# Minibinder design against a Caballeronia periplasmic protein

Target, a periplasmic protein from Caballeronia (possibly a single domain): MFSKTSRYVAAAFIGLSVGMGSAFAQSVPPMTAVMQQIQRVDLKQIHDQLNLAPNQEVQWQAALDAMRESHAAERMNADVMQQQTAAMLDKPILDLSALHAAHEKAVQQDAGLPEKSAKAWLTFYHGLNDAQKTIVSNALRPELAKIAQHAARPIDPRTGL

Starting minibinder: SILRYHIIMYVFSVIDKTDDDEEIEAALRNAARAEEMLEKAEANGGNPDEKEEVLLYLVRLNPDLIWFYLFYNPSDD

This is the structural model for those sequences.
Amino acid sequence: MFSKTSRYVAAAFIGLSVGMGSAFAQSVPPMTAVMQQIQRVDLKQIHDQLNLAPNQEVQWQAALDAMRESHAAERMNADVMQQQTAAMLDKPILDLSALHAAHEKAVQQDAGLPEKSAKAWLTFYHGLNDAQKTIVSNALRPELAKIAQHAARPIDPRTGL
Amino acid sequence: SILRYHIIMYVFSVIDKTDDDEEIEAALRNAARAEEMLEKAEANGGNPDEKEEVLLYLVRLNPDLIWFYLFYNPSDD
């Protein structure tokens, strides 16, 4: 039976070291290898279909800004955590308490970022009329259905859980 | 990749919520599976369909990621 600090260290080694070597295969993307840009929700198409009134357009831009700010903060938090973890792992004697504290701080800094984005999008959505809400609902329904279908899939019995 | 960050944050969220060794062991196995799927996607040139499967798996583990899923662009990751 392991202490909470030992479990954090084990999680860091298992999750990070499983993925540790893959970054070196990444090349500068050539324009000929431009991947199909895949967004779950096509924001440009939805925006074009909605024919937003000026007050609705303000709320659309506010939701985009909140979403982008939340994604940027999340990437910054991820970069800081990765940098701190890497620096700690270079030491011959690990400071396990510092490693735990760094990851706990990242958890705290991420708290509320999805909620801020969600609240801005919900404020925008509630400002739409029924025809506009139907357009958004039709764009979201297939993606939400993918989530529901994936949650219904059996867990692989090879992992034993 | 931002997906790897969310794999790690999932594990720590479980550790913060419980001292149950069985739950923590399950979380570590779930994270290892997600990381393996992500490594495969990265080995296949950052295949967007495979990255979507990683994110759908993470949403199954942590439904708070639904809003992230809706606007995730694997080409930007």

All structures and binding effects here were computed, not measured, and however plausible, they remain predictions.

## Glu53Asn + Asp64Tyr

In the binder's third helix, Glu53 hydrogen-bonded to target His150 and formed a salt bridge with target Arg153. Asp64, in the fourth helix, grazed target Pro114. Carrying Glu53Asn + Asp64Tyr, the binder was predicted to bind worse than the starting design, which remained the running best. The candidate could not be placed reliably on the target. Neutral asparagine cannot form a salt bridge, a plausible cost, although the bulky tyrosine may also have interfered.

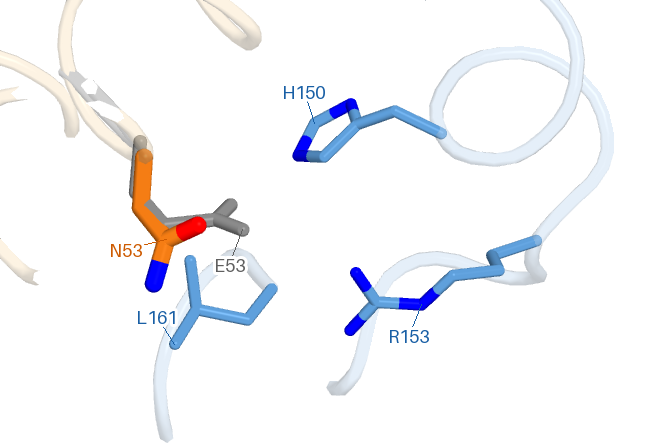
Glu53Asn near target His150 and Arg153, with the old side chain gray, the new one orange and target residues blue. Each close-up shows one of several predicted models, with close polar atoms joined by dashes; the text counts only contacts that most of the models share.

## Asp16Met + Asn73Ser

Binder Asp16, in the first helix, hydrogen-bonded to target Tyr8 and sat near the like-charged target Glu104. Asn73, in the binder's C-terminal tail, lay against target Gln39. Swapping in Asp16Met + Asn73Ser gave a weaker predicted binder, and both were dropped. The binding mode was uncertain. Any relief from charge repulsion may have been outweighed by giving up the hydrogen bond or shortening the tail side chain.

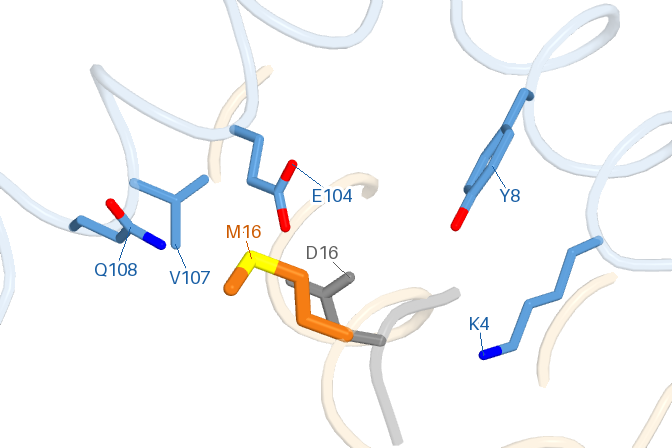
Asp16Met with target Lys4, Tyr8 and Glu104.

## Arg33Lys + Pro74Phe

Arg33, in the binder's second helix, brushed target Ile155 and Asp156, while Pro74 in the tail only just reached target Arg40. Relative to the running best, Arg33Lys + Pro74Phe probably bound better in the model, and the candidate became the new running best.

Lys33 touched target Thr159 and Leu161 lightly. Phe74 packed against target Arg40 and made a backbone-to-backbone hydrogen bond with target Ile38. Binder Asp49 also gained a salt bridge to target Arg40. Unlike proline, phenylalanine has a backbone NH, which may have helped the tail pair with this target loop, though neither mutation was tested alone.

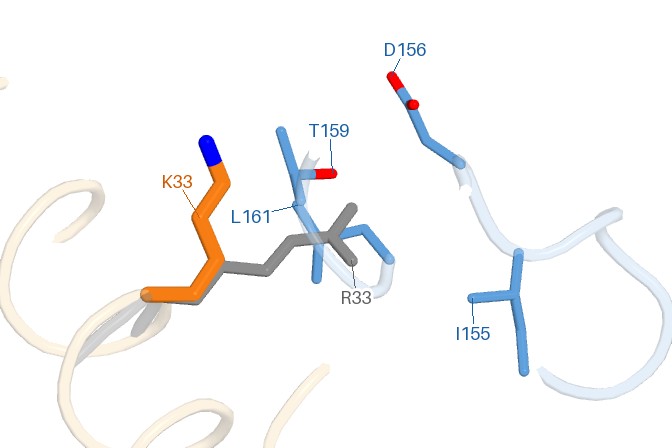
Arg33Lys with target Ile155, Asp156, Thr159 and Leu161.

## Pro48Val + Leu70Ser

Binder Pro48, in the third helix, rested on target Gln36, and its backbone hydrogen-bonded to target Arg40. Leu70, in the fourth helix, packed against target Leu144. The model suggested that Pro48Val + Leu70Ser left affinity much lower than before, so the pair was discarded. No dependable pose emerged. Small, polar serine is a poor substitute in a leucine-to-leucine contact, and removing proline could also have loosened the start of the helix.

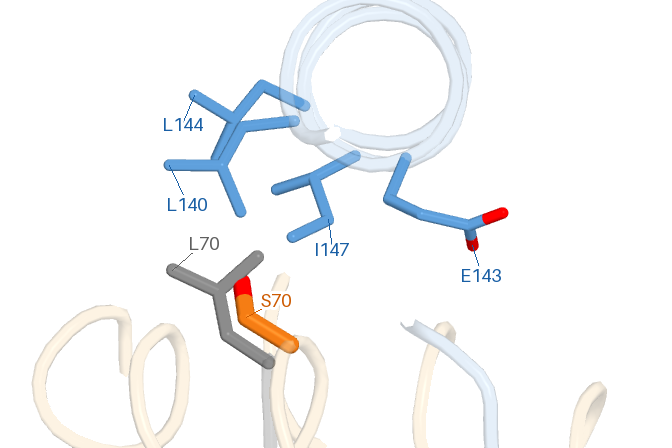
Leu70Ser with target Leu140, Glu143, Leu144 and Ile147.

## Tyr5Asp + Glu42Gln

Tyr5, in the binder's first helix, packed against target Asn77, Ala78, Met81 and Asp110, and hydrogen-bonded to that aspartate. Glu42, in the second helix, had no persistent target contact. Tyr5Asp + Glu42Gln was expected to lower affinity sharply and was not kept. The model found no convincing placement. The likelier cause was Asp5, which removed a well-packed ring and would bring negative charge toward target Asp110.

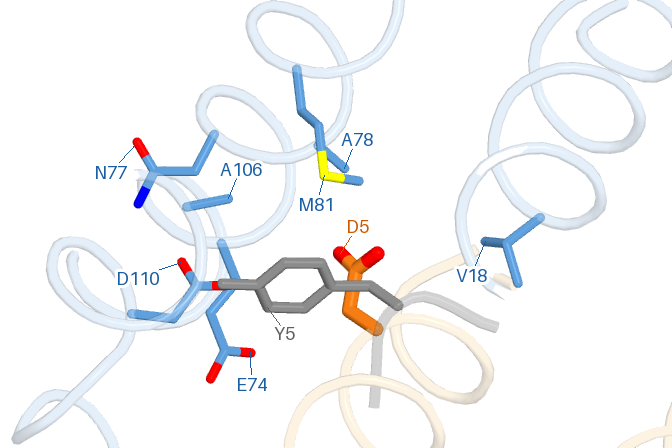
Tyr5Asp with target Asn77, Ala78, Met81 and Asp110.

## Arg60Lys + Ser75Asp

Binder Arg60, in the third helix, hydrogen-bonded to the backbone of target Arg153, and Ser75 in the tail lay against target Ile38. With Arg60Lys + Ser75Asp, the binder was predicted to bind worse than the running best, which stood. Its position on the target was unresolved. Lysine keeps the charge but lacks arginine's reach and flat hydrogen-bonding head, while aspartate may have been unwelcome beside an isoleucine.

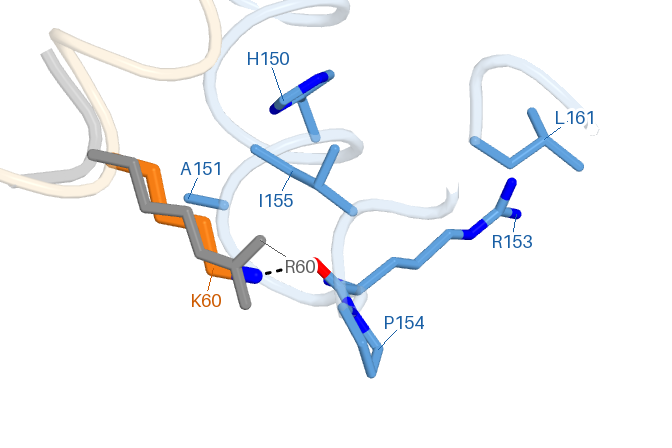
Arg60Lys with target Ala151, Arg153, Ile155 and Leu161.

## Asn30Arg + Asn73Asp

Asn30, in the binder's second helix, made no lasting contact, and binder Asn73 now only skimmed target Ile38. Swapping in Asn30Arg + Asn73Asp produced a stronger predicted binder, which took over as the running best.

Arg30 packed against target Thr159 and Leu161 and hydrogen-bonded to the Thr159 backbone. Asp73 lay against target Gln37 and Gln39 and hydrogen-bonded to the backbone of target Ile38. Arginine's length apparently brought the target's C-terminus within reach while the binder's tail settled more closely, and either change could have supplied the gain.

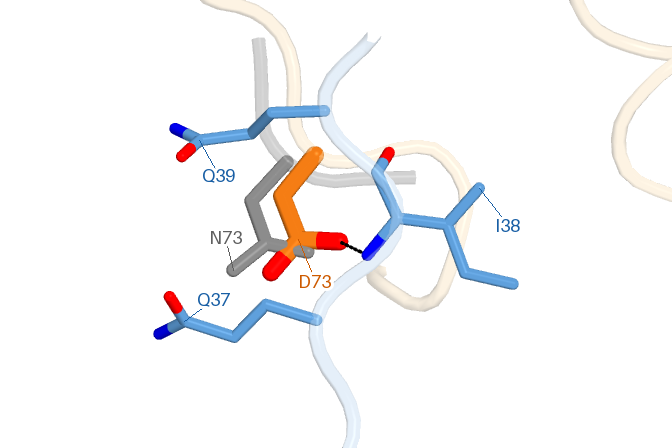
Asn73Asp with target Gln37, Ile38 and Gln39.

## Thr18Gln + Tyr57Ser

Binder Thr18, in the loop after the first helix, grazed target Arg7. Tyr57, in the third helix, packed against target His150. Relative to the running best, Thr18Gln + Tyr57Ser probably bound far better, according to the model, and both mutations were carried forward.

Gln18 had no stable contact, and Ser57 only brushed target His150 and Leu161. Elsewhere, binder Ile7 and Ile8 gained packing on target Leu16, and binder Val11 on target Ala12. The mutated residues' own contacts did not explain the gain. Removing the ring may have made room for the target's C-terminus, or the repacking along the first helix may have mattered more.

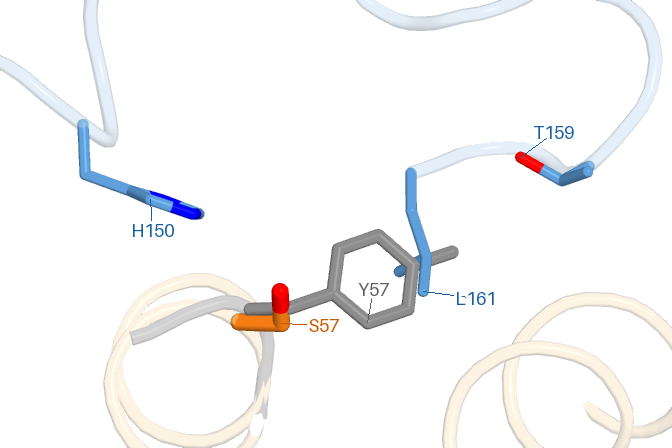
Tyr57Ser with target His150, Thr159 and Leu161.

## Leu61Met + Trp67Tyr

Leu61, in the binder's third helix, packed against target Leu161. Trp67, in the fourth, sat against target Ala118, Trp121 and Leu122. The model suggested that Leu61Met + Trp67Tyr left affinity far lower than before, and the pair was rejected. Met61 still met target Leu161, but Tyr67 retained only target Ala118. The smaller, more polar ring probably failed to fill this hydrophobic patch.

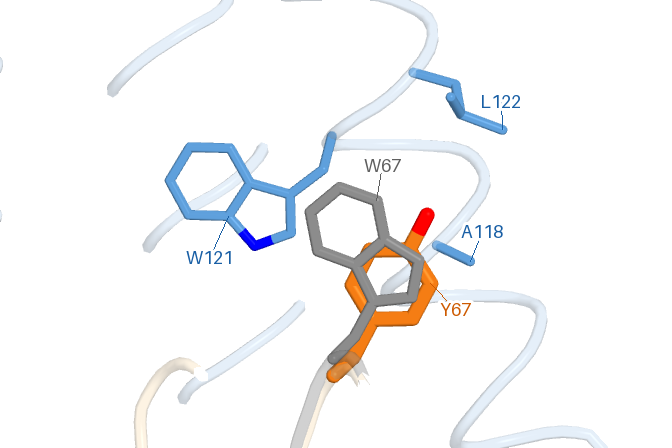
Trp67Tyr with target Ala118, Trp121 and Leu122.

## Arg30Ala + Glu35Tyr

In the binder's second helix, Arg30 lay against target Gly160 and Leu161, and Glu35 against target Leu16. Arg30Ala + Glu35Tyr was expected to lower affinity greatly, so neither was retained. Ala30 still touched target Leu161 and made a backbone hydrogen bond with target Thr159, while Tyr35 merely grazed target Gly19. Binder Ile8, Met9 and Val11 also lost contacts, suggesting that the pair disturbed the neighboring helix.

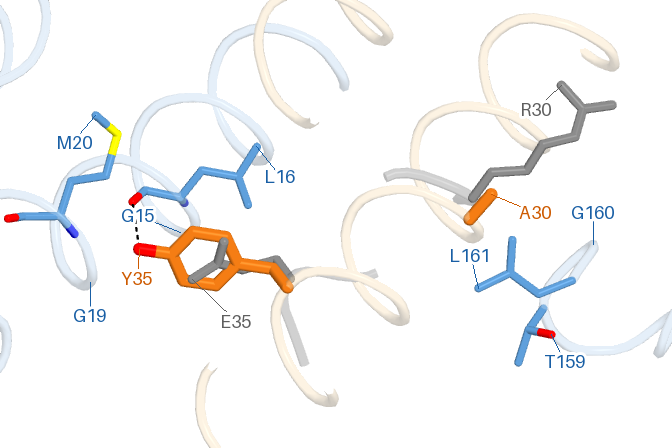
Glu35Tyr and Arg30Ala with target Leu16, Gly19, Thr159, Gly160 and Leu161.

## Ala34Gly + Phe71Tyr

Binder Ala34, in the second helix, brushed target Leu161. Phe71, in the fourth, packed among target Val41, Leu43, Met67 and Trp121, with its backbone hydrogen-bonded to target Gln39. Carrying Ala34Gly + Phe71Tyr, the binder was predicted to bind far worse than the running best and was set aside.

Gly34 kept its light contact. Tyr71 held on to target Leu43 and Met67 and reached target His71, but lost the other partners. A hydroxyl probably suited this nonpolar pocket badly, and glycine may have destabilized its helix.

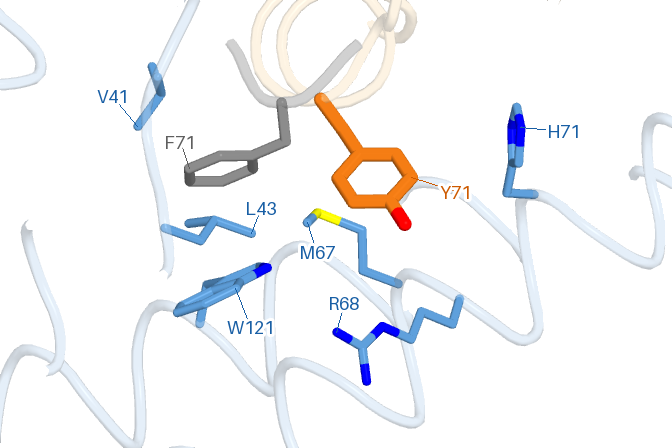
Phe71Tyr with target Val41, Leu43, Met67, His71 and Trp121.

## Ile24Val + Glu53Asp

Ile24, in the binder's second helix, packed against target Tyr8, and binder Glu53 still engaged target His150 and Arg153. Swapping in Ile24Val + Glu53Asp left a much weaker predicted binder, and the running best was unchanged.

Asp53 preserved both the hydrogen bond and the salt bridge. Val24 moved to target Arg7, and binder Ile7 and Ile8 lost target Leu16. This pointed to poorer packing on the target's N-terminal helix, though a cost from the shorter acid could not be excluded.

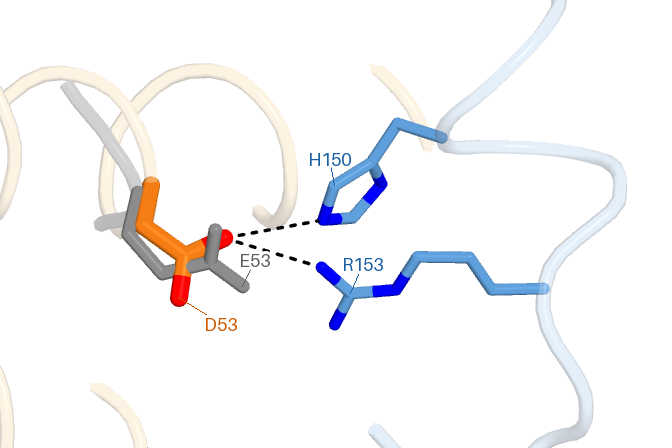
Glu53Asp with target His150 and Arg153.

## Arg60Tyr + Leu61Asn

Binder Arg60 now hydrogen-bonded to the backbone of target Ala151, Arg153 and Leu161, and packed on target Ala151 and Ile155. Its neighbor Leu61 rested on target Leu161. Relative to the running best, Arg60Tyr + Leu61Asn probably bound far worse in the model and was abandoned.

Tyr60 packed against target His150, Ala151 and Ile155 without those hydrogen bonds, and Asn61 made no steady contact. Together with the lysine candidate, this suggested a need for arginine's guanidinium group, although the missing leucine could also have contributed.

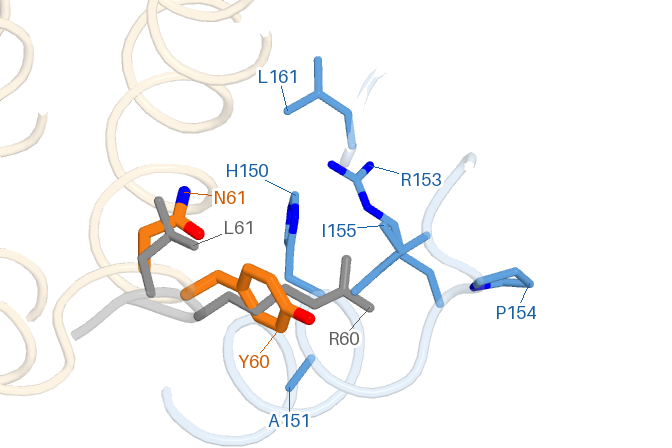
Arg60Tyr and Leu61Asn with target His150, Ala151, Arg153, Ile155 and Leu161.

## Met37Phe + Glu52Arg

Met37, in the binder's second helix, just touched target Leu161. Glu52, in the third, formed salt bridges with target Arg40 and Lys146, close to the like-charged target Glu143. The model suggested that Met37Phe + Glu52Arg left affinity much lower, and the pair was not adopted.

The binder shifted on the target. Phe37 packed on target Leu161, and Arg52 paired with target Glu143 but sat beside the positive target Arg40. The charge reversal seemed to sacrifice more than it recovered.

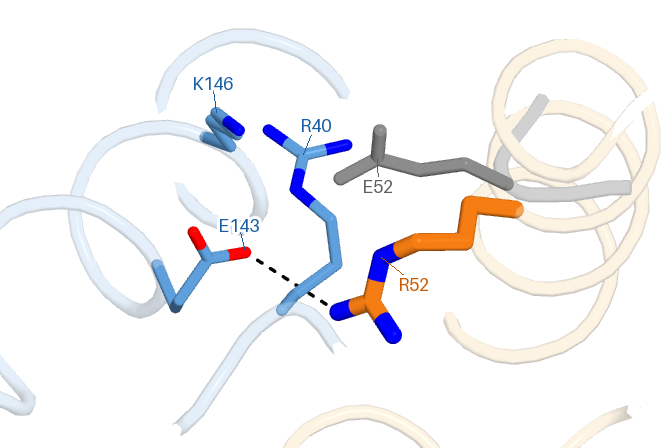
Glu52Arg with target Arg40, Glu143 and Lys146.

## Ile8Ala + Ala43Asp

Binder Ile8, in the first helix, packed against target Phe13, Leu16 and Met81. Ala43, in the second, had no regular target contact. Ile8Ala + Ala43Asp was expected to reduce affinity markedly and was dropped. Ala8 only skimmed target Ala11, Ile14, Gly15 and Met81, and Asp43 found no partner. A methyl group was probably too small to hold the hydrophobic cluster together.

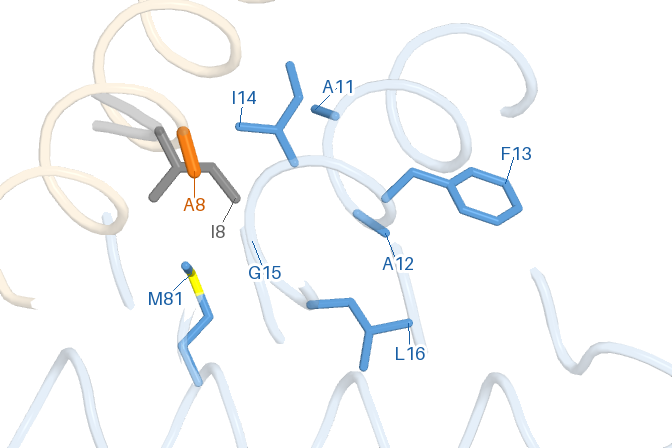
Ile8Ala with target Phe13, Leu16 and Met81.

## Ala43Val + Ser75Met

Binder Ala43 lacked a steady partner, whereas Ser75 in the tail hydrogen-bonded to the backbone of target Gln36 and lay against target Ile38. With Ala43Val + Ser75Met, the binder was predicted to bind far worse, so the running best stayed.

The pose moved, with Val43 grazing target Ala25 and Met75 making no lasting contact. As with the earlier aspartate, replacing the small, neutral serine may have unsettled the tail, though the valine's role was not separated.

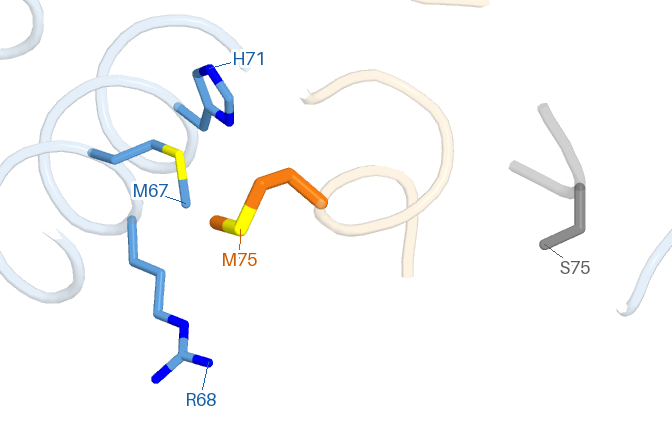
Ser75Met with target Met67, Arg68 and His71, the earlier binder superimposed on the candidate's pose.

## Phe12Ile + Ala43Asp

Phe12, in the binder's first helix, packed against target Phe13, His103 and Val107, while binder Ala43 had no consistent contact. Swapping in Phe12Ile + Ala43Asp gave a weaker predicted binder, which was not kept.

Ile12 retained target His103 and Val107 but lost target Phe13, and Asp43 again had no partner. Losing the aromatic pairing was a plausible cause. However, Ala43Asp was never tested alone and could have contributed both times.

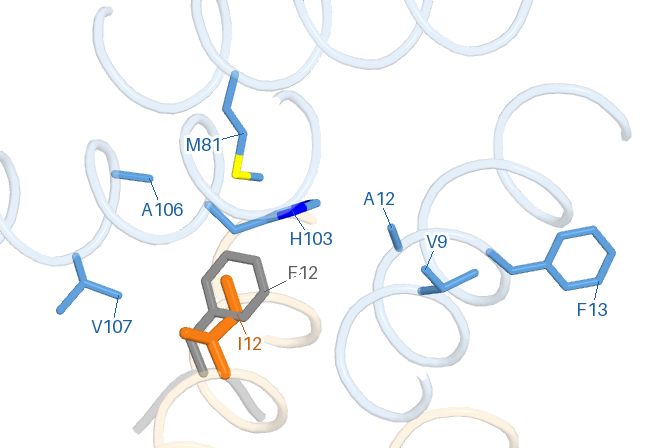
Phe12Ile with target Phe13, His103 and Val107.

## Tyr72Glu + Asp76Glu

In the binder's tail, Tyr72 brushed target Ile38 and Gln39, and Asp76 formed a salt bridge with target Arg75. Relative to the running best, Tyr72Glu + Asp76Glu probably bound worse in the model, and neither mutation was carried forward.

Glu72 packed against target His71 and hydrogen-bonded to it, but Glu76 had no stable partner. Binder Asp73 also lost its hold on target Ile38 and Gln39. The new contact apparently came at the expense of the tail's existing arrangement.

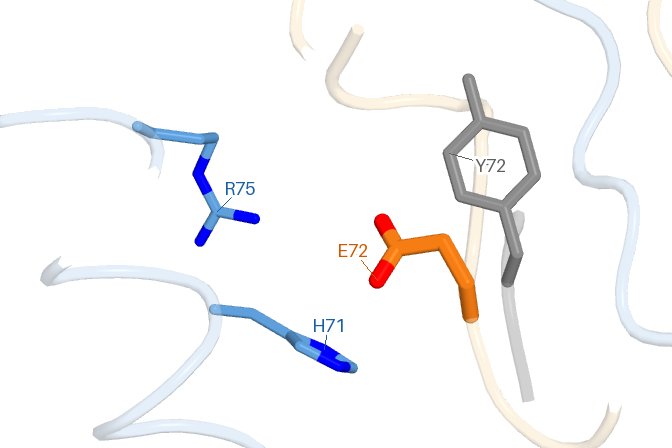
Tyr72Glu with target His71 and Arg75.

## Final design and what the target wants

The best design overall carried Thr18Gln + Asn30Arg + Arg33Lys + Tyr57Ser + Asn73Asp + Pro74Phe. It had a confidently modelled interface and was predicted to bind far better than the starting design.

Final sequence: SILRYHIIMYVFSVIDKQDDDEEIEAALRRAAKAEEMLEKAEANGGNPDEKEEVLLSLVRLNPDLIWFYLFYDFSDD

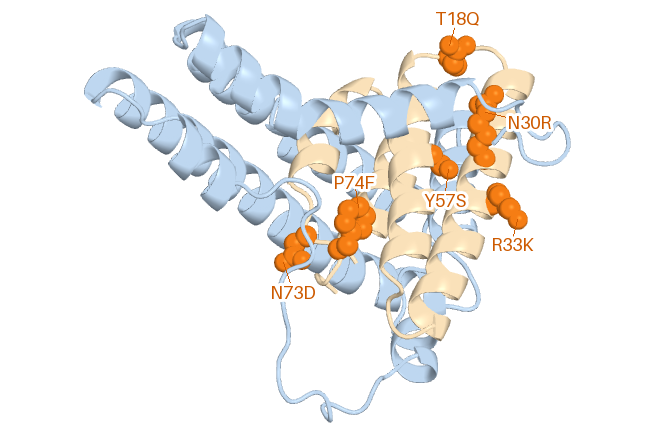
The final complex, with the target pale blue, the binder pale orange and side chains that differ from the start as orange spheres.

Because mutations came in pairs, preferences at single positions were inferences. The predictions favored large hydrophobic side chains at the binder's main anchors. In the first helix, Tyr5 lay by target Met81 and Asp110, with Ile8 and Phe12 around target Phe13. In the fourth, Trp67 and Phe71 met target Trp121, and Leu70 met target Leu140 and Leu144. Shrinking these residues or making them more polar accompanied weaker predicted binding.

On the polar side, the predictions favored binder Glu52 and Glu53 facing target Arg40, Lys146 and Arg153, and binder Arg60 bonding to the backbone near the target's C-terminus. Long Arg30 and small Ser57 suited that region too. In the binder's tail, they favored Asp73, Phe74 and Ser75 hydrogen-bonding along the target backbone at Gln36 and Ile38, with Asp76 reaching target Arg75.

The predictions argued against reversing the charge at binder position 52, replacing Arg60 and enlarging Ser75. Even conservative changes, such as Phe71Tyr and Ile24Val, appeared in candidates with much lower predicted affinity.